# Reworking a helical minibinder against a GGDEF domain-containing protein

The target was a GGDEF domain-containing protein from Desulfobacterales, possibly just one domain of it.

Target sequence: MNRFYRFFRNNALHAGNICHSEKEFHQKLEIECRRSAYNEQSFSLILLTMNSPQSNQEKIQKLIKKIHNLIRDIDIIGRYDTESIGVIMPYTSENGARGFLQKIMASIMELKKDVEYTIYKYFPDKDNPEKIQRKRL

Starting binder, 86 residues: MREEIREILERIREVLKRLRHRRFRRAAQAYLRFLAEHLADEEEFERARREVESSEGYMSFLDMVRLDMLLRRLRRRARELAEAER

Predicted starting complex, target first:
């Protein structure tokens, strides 16, 4: 393994301790949906998407570290896809998630133009868990 | 149509195949095929998105999020393509 690959791999492993892989994150999200439906608890999902893919790796790692420093122990951060970072926020209203998002964006002012975000709220319905969920932008 | 847009449309079709109600799935697929022909029309993108989100059929939270993210990416790539061609 060459020196550059080892360097990037080691940095990814450190960020990997604070950020789930795409596969792990989708598994956690699926579990959170089932837990929320069973326990009749809401959660919020924040997705942060990088607009420019060519220079995203260093910016994504910076974003992950900033998010990690701001989340609660029960919050889950991970890769949603190749361009997006997700944050699962249990027991969190849409307004609470929006407030957290404002803290993230304030801490990454230099990346603000490169990042789009969307907030989704899961509304549990134990009797009809498959109902279409609505979101607010 | 650019290759990336085709890939995004194919992923959207995969999500739509998992919808429980066949009639709704067919309607949503027809809207997406129509949008592929008119990618630069932002109003048509938003209309199709609202139709999918407001459907009376059932869609899991996971599928709804994935579909919404794919539609947003499609709109962004279509704008970039239109701007690059001017």
């Amino acid at each position: 393994m060459n020196r550059f690959y080892r360097f990037f791999r080691n940095n990814a492993l450190h960020a990997g301790n604070i950020c789930h892989s795409e596969k792990e994150f989708h598994q956690k999200l699926e579990i959170e949906c089932r837990r929320s439906a069973y326990n009749e608890q809401s959660f919020s999902l924040i997705l942060l998407t990088m607009n420019s893919p060519q220079s995203n790796q260093e910016k994504i790692q910076k974003l992950i570290k900033k998010i990690h420093n701001l989340i609660r122990d029960i919050d889950i951060i991970g890769r949603y896809d190749t361009e997006s970072i997700g944050v699962i926020m249990p027991y969190t209203s849409e307004n609470g998630a929006r407030g957290f998002l404002q803290k993230i964006m304030a801490s990454i002012m230099e990346l603000k133009k490169d990042v789009e975000y969307t907030i989704y709220k899961y509304f549990p319905d134990k009797d009809n868990p498959e109902k279409i969920q609505r979101k607010r932008l | 149509m650019r290759e990336e847009i085709r890939e995004i449309l194919e992923r959207i079709r995969e999500v739509l195949k998992r919808l429980r109600h066949r009639r709704f799935r067919r309607a949503a697929q027809a809207y997406l095929r129509f949008l592929a022909e008119h990618l630069a029309d932002e109003e048509e993108f938003e209309r199709a998105r609202r139709e999918v989100e407001s459907s009376e059929g059932y869609m899991s939270f996971l599928d709804m999020v994935r579909l919404d993210m794919l539609l947003r990416r499609l709109r962004r790539r279509a704008r970039e393509l239109a701007e690059a061609e001017r």

All structures and outcomes here were computed by a prediction model rather than measured, so real binding may differ.

The site was a largely hydrophobic surface formed by the target's strand residues F43, L45, L47, Y80, Y120 and Y122, bordered by a helix carrying L29, E30 and C33. The binder laid its fourth helix across it, presenting F61, L62, M64, V65, D68 and M69. Further along that helix, R73, R76 and R77 formed salt bridges with the target's loop residue E83.

## Round 1

Mutating the binder from S to W at position 54 and V to F at position 65 was predicted to be very harmful. S54, in helix 3, had no stable contact, whereas V65 sat against the target's L45, Y80 and Y120. The variant could not be placed reliably. A phenyl ring may be too large for the space valine filled, though the tryptophan could have contributed. The starting design remained the current lead.

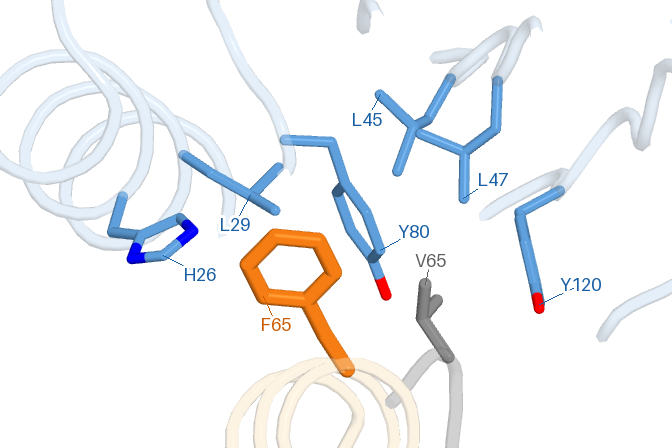
V to F at position 65 near the target's L45, Y80 and Y120, with the old side chain gray, the new one orange and target residues blue. Throughout, dashed lines are the polar contacts of just the one model drawn; only those that persist from model to model count as bonds in the text.

## Round 2

Three mutations, M to I at position 59, S to T at position 60 and R to K at position 66, were predicted to be harmless but brought no gain. In the loop before helix 4, residue 59 still only grazed the target, while T60 settled against the target's E130. K66 preserved arginine's backbone hydrogen bond with the target's Y80. The interface had changed little, and none was kept.

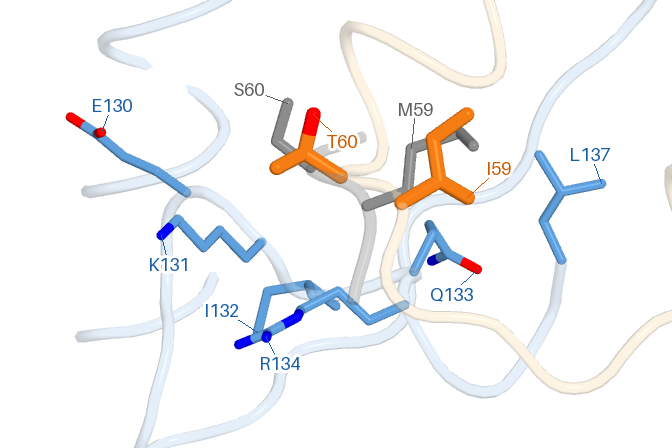
M to I at position 59 and S to T at position 60, beside the target's E130 to R134.

## Round 3

The combination of R to N at position 49, M to Q at position 59 and R to Q at position 76 was predicted to be harmful. The first two positions had made only glancing contacts, but R76 had paired with the target's E83, a salt bridge that neutral glutamine could not keep. Elsewhere, the target's R136 gained a salt bridge with the binder's D68 but also lay close to the binder's R72 and R75. A poorer charge balance is a plausible cause, and the set was dropped.

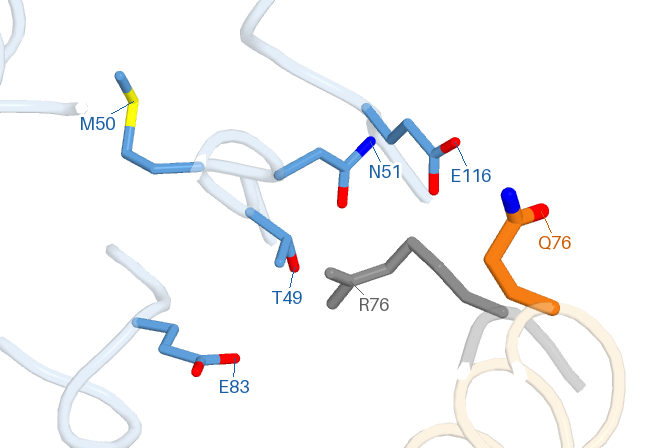
R to Q at position 76, with the target's N51, E83 and E116.

## Round 4

Changing S to A at position 55 and G to D at position 57, both in helix 3, was predicted to be neutral. Residue 55 had no lasting contact in either form. D57 gained a salt bridge with the target's R134, while the binder's Y58 came away from the target's K131. Gain and loss may have cancelled, and the current lead stood.

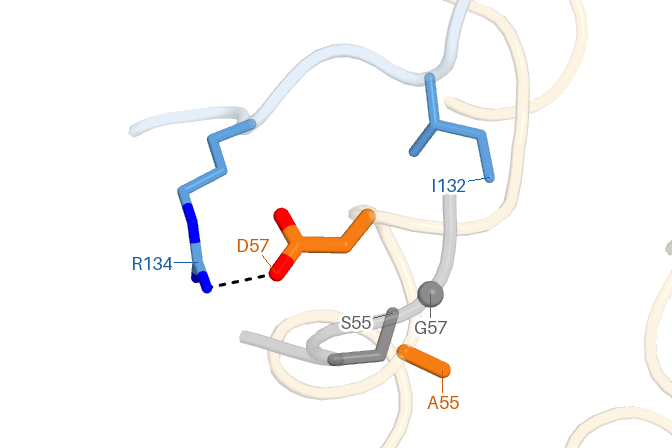
G to D at position 57 and S to A at position 55, with the target's I132 and R134.

## Round 5

M to F at position 59 and M to Q at position 69 made no appreciable difference to the prediction. F59 formed a main-chain hydrogen bond with the target's Q133. Q69 retained methionine's contact with the target's L47 and added hydrogen bonds to its T49, T118 and Y120, whose hydroxyls are natural partners for an amide. However, the binder's Y58 and M64 lost their packing, perhaps offsetting those bonds. Neither mutation was adopted in this round.

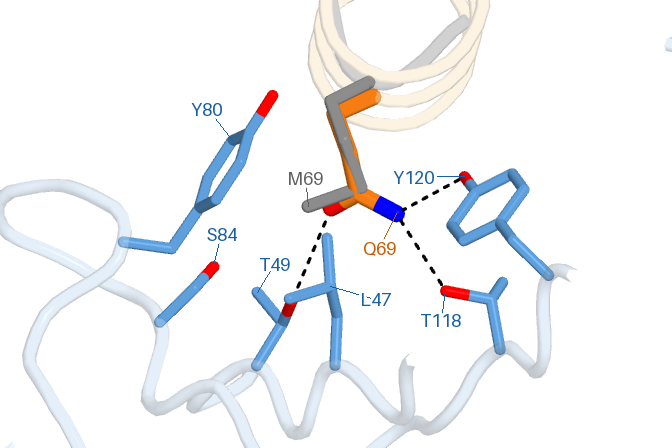
M to Q at position 69, among the target's L47, T49, T118 and Y120.

## Round 6

Replacements of F to L at position 61 and V to D at position 65 were predicted to be severely harmful. F61 had been nestled among the target's C33, F43, L45, Y120 and Y122, with the binder's V65 on the adjoining surface. No dependable binding mode emerged, and the pair was rejected. Shrinking one hydrophobic side chain and putting a carboxylate in place of the other probably undermined the core of the interface.

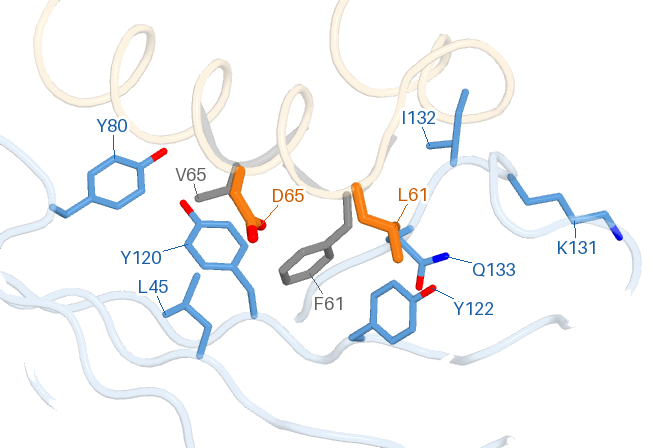
F to L at position 61 and V to D at position 65, laid onto the earlier design's pose, with the target's L45, Y80, Y120 and Y122.

## Round 7

With R to I at position 49 and F to E at position 61, the predicted effect was harmful. I49 gave up a faint contact with the target's L137. E61 left the hydrophobic patch around the target's F43 and L45 and formed a salt bridge with its R134. The whole binder shifted, gaining salt bridges to the target's E22 while its own M64 and V65 lost some packing. The new ion pairs apparently could not replace the buried ring, and the variant was discarded.

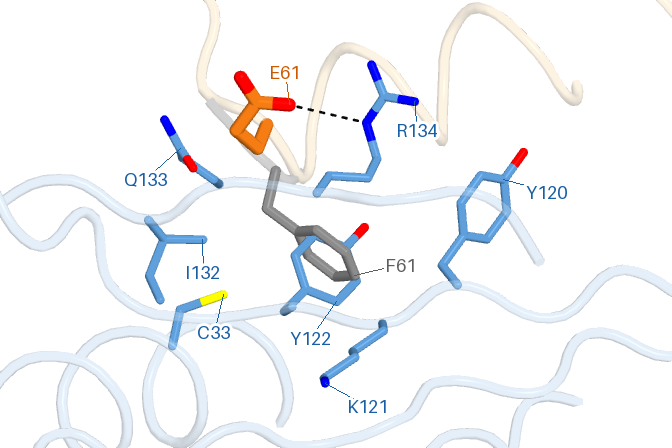
F to E at position 61, with the target's Y122, I132, Q133 and R134.

## Round 8

Pairing F to L at position 61 with R to N at position 77 was predicted to be strongly harmful. The model found no convincing placement, so the current lead stayed. The binder's V65 was intact this time, which added to the suspicion that leucine cannot fill the space of F61. Still, R77 had formed a salt bridge with the target's E83, and removing that charge may also have mattered.

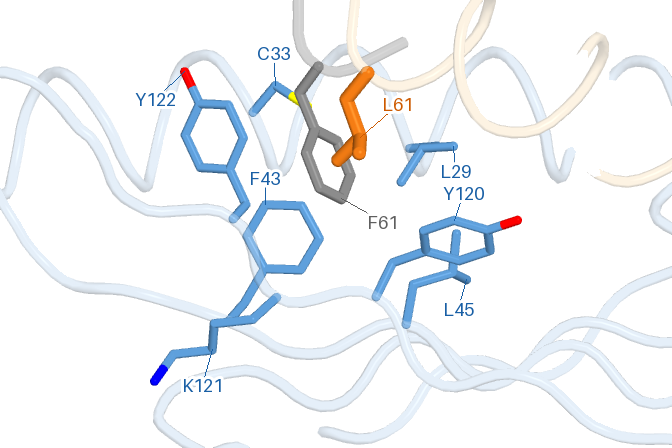
F to L at position 61, with the target's C33, F43, L45, Y120 and Y122.

## Round 9

Y to K at position 58 and L to A at position 62 were together predicted to be very harmful. Y58 had leaned on the target's K131, and L62 had covered L29, E30 and C33 on the target's helix. The variant's position was too uncertain to read contacts from, and it was set aside. Alanine would probably leave that helix poorly covered, while lysine could repel the target's K131.

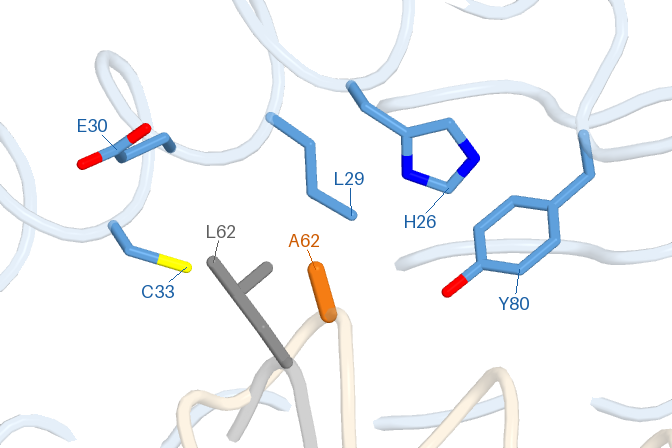
L to A at position 62, facing the target's L29, E30 and C33.

## Round 10

Mutating A to R at position 27 and E to L at position 56 was predicted to be very helpful, and this variant became the current lead. Neither position, in helices 2 and 3 respectively, touched the target consistently before or after, so direct contacts do not explain the gain. An effect on the binder's own fold is possible, but the two mutations were not tested apart.

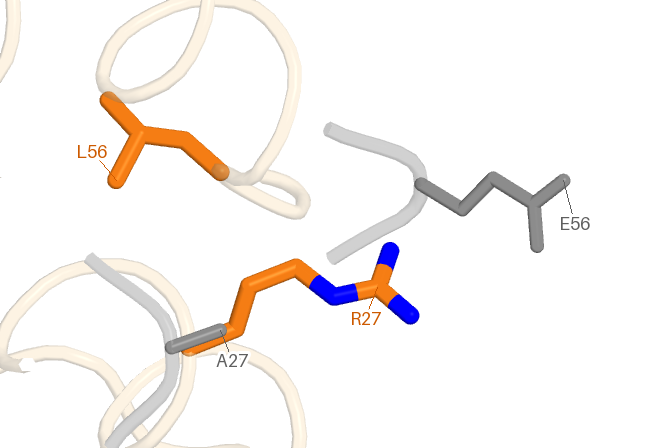
E to L at position 56 and A to R at position 27, with the old binder laid onto the new pose and no target residue near enough to draw.

## Round 11

On the new lead, L to I at position 62 and V to F at position 65 were predicted to be severely harmful. These residues had packed against the target's helix and strands respectively, and the variant, which was dropped, had no trustworthy pose. Both designs carrying F65 had now fared badly, consistent with limited room beside the target's L45, Y80 and Y120. Isoleucine's branching near the backbone may also have spoiled the fit at position 62.

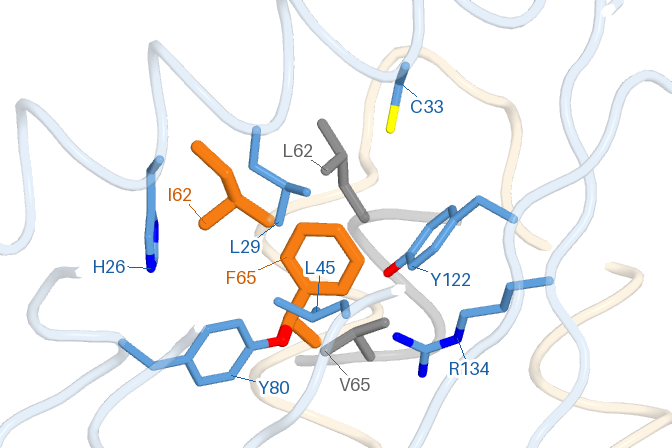
V to F at position 65 and L to I at position 62, with the target's L29, C33, L45 and Y80.

## Round 12

For F to E at position 61, R to W at position 66 and E to L at position 80, the prediction was of a very harmful change. In the current lead, F61 occupied its hydrophobic patch, R66 hydrogen bonded with the target's H26 and Y80, and the binder's E80 rested on the target's P53. With all three altered, no reliable complex was found and nothing was kept. Losing the ring is a likely contributor, though the causes cannot be separated.

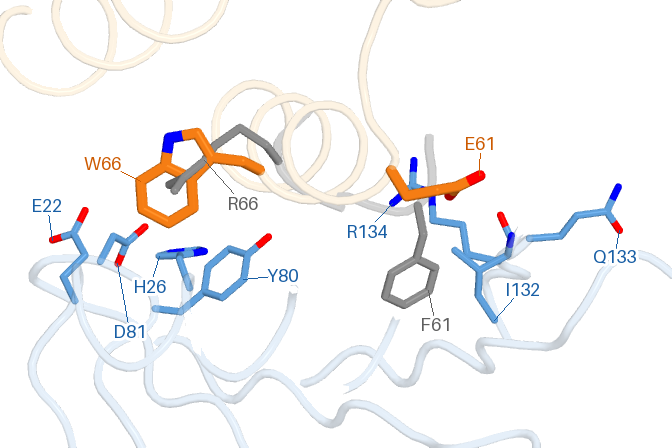
F to E at position 61 and R to W at position 66, with the target's E22, H26, Y80 and R134.

## Round 13

M to V at position 64 and D to L at position 68 were predicted to be harmful as a pair. Both original residues had lain against the target's Y120, and D68 had also hydrogen bonded to it. V64 touched the target's I132 instead, while L68 kept the packing but could not make the bond. A looser hold on that tyrosine may explain the setback, and the current lead was retained.

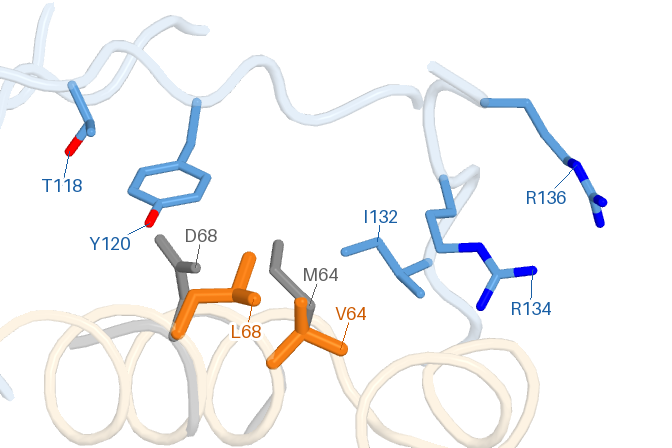
D to L at position 68 and M to V at position 64, near the target's Y120 and I132.

## Round 14

Changing E to R at position 53 and M to Q at position 69 was predicted to be helpful, and both were carried forward. Residue 53, in helix 3, made no persistent contact either way. M69 had packed against the target's L47 and Y80, whereas Q69 touched L47 and again hydrogen bonded to T49, T118 and Y120. Those bonds are a tempting explanation, but they brought no net gain in round 5, so the accompanying mutations may matter.

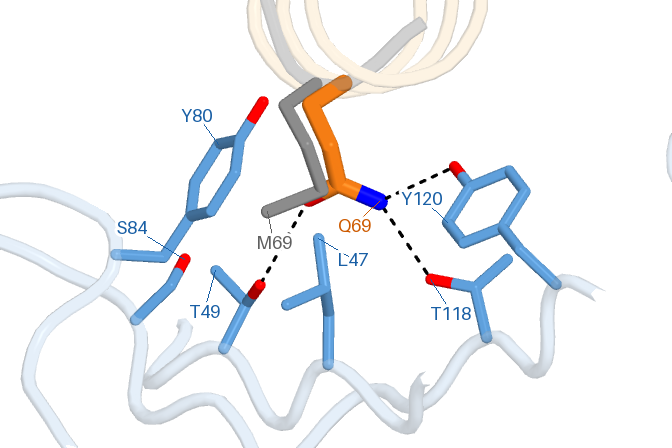
M to Q at position 69, with the target's L47, T49, Y80, T118 and Y120.

## Round 15

Together, F to V at position 34, D to N at position 41 and S to K at position 54 were predicted to be helpful and entered the current lead. They lay in helix 2, a loop and helix 3, and none engaged the target steadily before or after. The binder's Y58 did gain packing against the target's R134, so the benefit may have been indirect, with no single mutation clearly responsible.

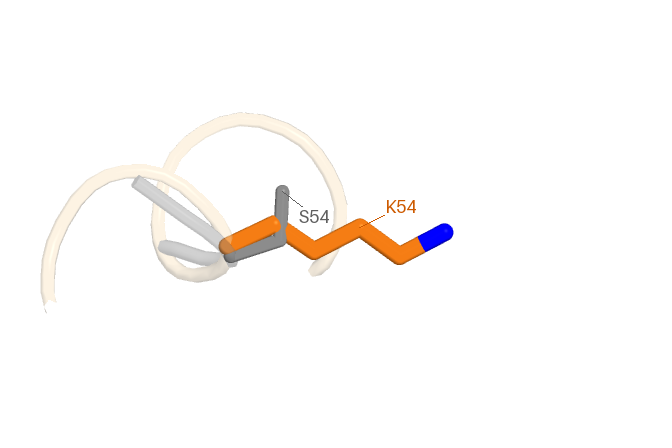
S to K at position 54, with no target residue close enough to show.

## Round 16

L to I at position 16, V to A at position 34 and Q to M at position 69 were predicted to be harmless, with no advantage, and were not kept. The first two had no regular contact with the target. M69 still packed against the target's L47 and Y80 but lacked glutamine's hydrogen bonds, and the binder's Y58 left the target's R134. That this cost so little suggests those interactions were dispensable here.

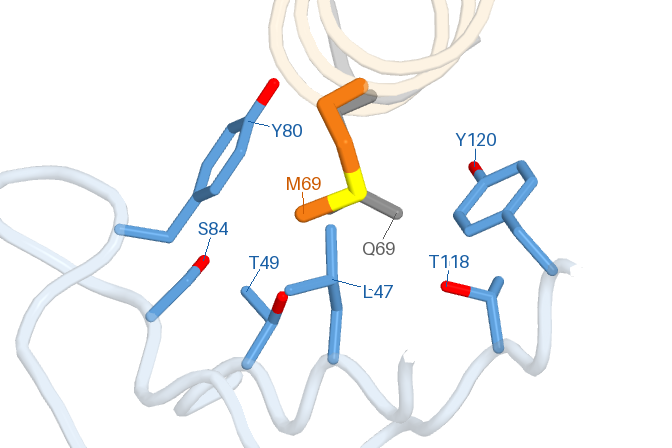
Q to M at position 69, beside the target's L47, T49, Y80, T118 and Y120.

## Round 17

The set of E to I at position 4, R to K at position 66 and Q to G at position 69 was predicted to be harmful and was rejected. I4 removed a negative charge from near the target's E83, which in principle should be favorable. However, K66 kept only the backbone bond with the target's Y80, losing the packing there and the bond to its H26. G69 merely brushed the target's Y120. Since K66 had been tolerated in round 2, albeit in an earlier lead, glycine is the likelier culprit: it offers no side chain for packing and tends to destabilize helices.

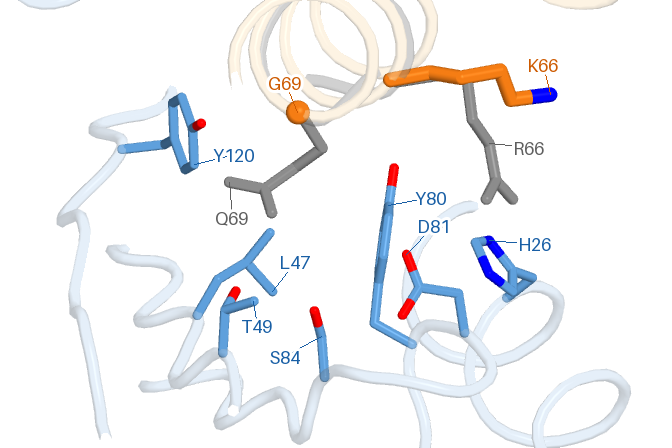
Q to G at position 69 and R to K at position 66, with the target's H26, L47, T49, Y80 and Y120.

## The final design and what the target wants

The best design was the one from round 15, predicted to be far better than the start. It carried R27, V34, N41, R53, K54, L56 and Q69.

Final sequence: MREEIREILERIREVLKRLRHRRFRRRAQAYLRVLAEHLANEEEFERARREVRKSLGYMSFLDMVRLDQLLRRLRRRARELAEAER

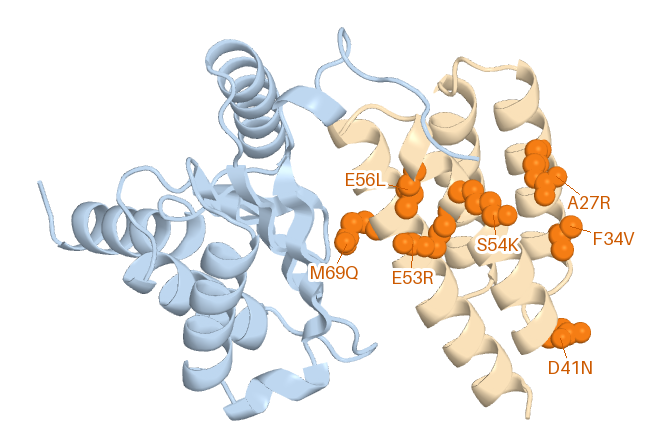
The final complex, with the target pale blue, the binder pale orange and side chains that differ from the start as orange spheres.

The predictions favored a binder helix with a closely fitted hydrophobic face: aromatic F61 among the target's F43, L45, Y120 and Y122, L62 against the target's helix, and compact V65 on its strands. Every variant that altered one of these three fared worse, although each carried other mutations too.

Around that core, the favored binders held the target's Y120 with M64 and the hydrogen-bonding D68, and offered a long basic side chain at position 66 to the target's Y80. Position 69 accepted glutamine or methionine, both long enough to reach the target's L47. Arginines at positions 73, 76 and 77 complemented the target's acidic E83, with R76 also reaching its E116.

The predictions argued against shrinking or charging position 61, trimming position 62, adding bulk or charge at 65, placing glycine at 69, or neutralizing the arginines at 76 and 77. Six of the seven retained mutations had no steady contact with the target, so the approach they favored was to preserve the core of helix 4 and vary the scaffold around it.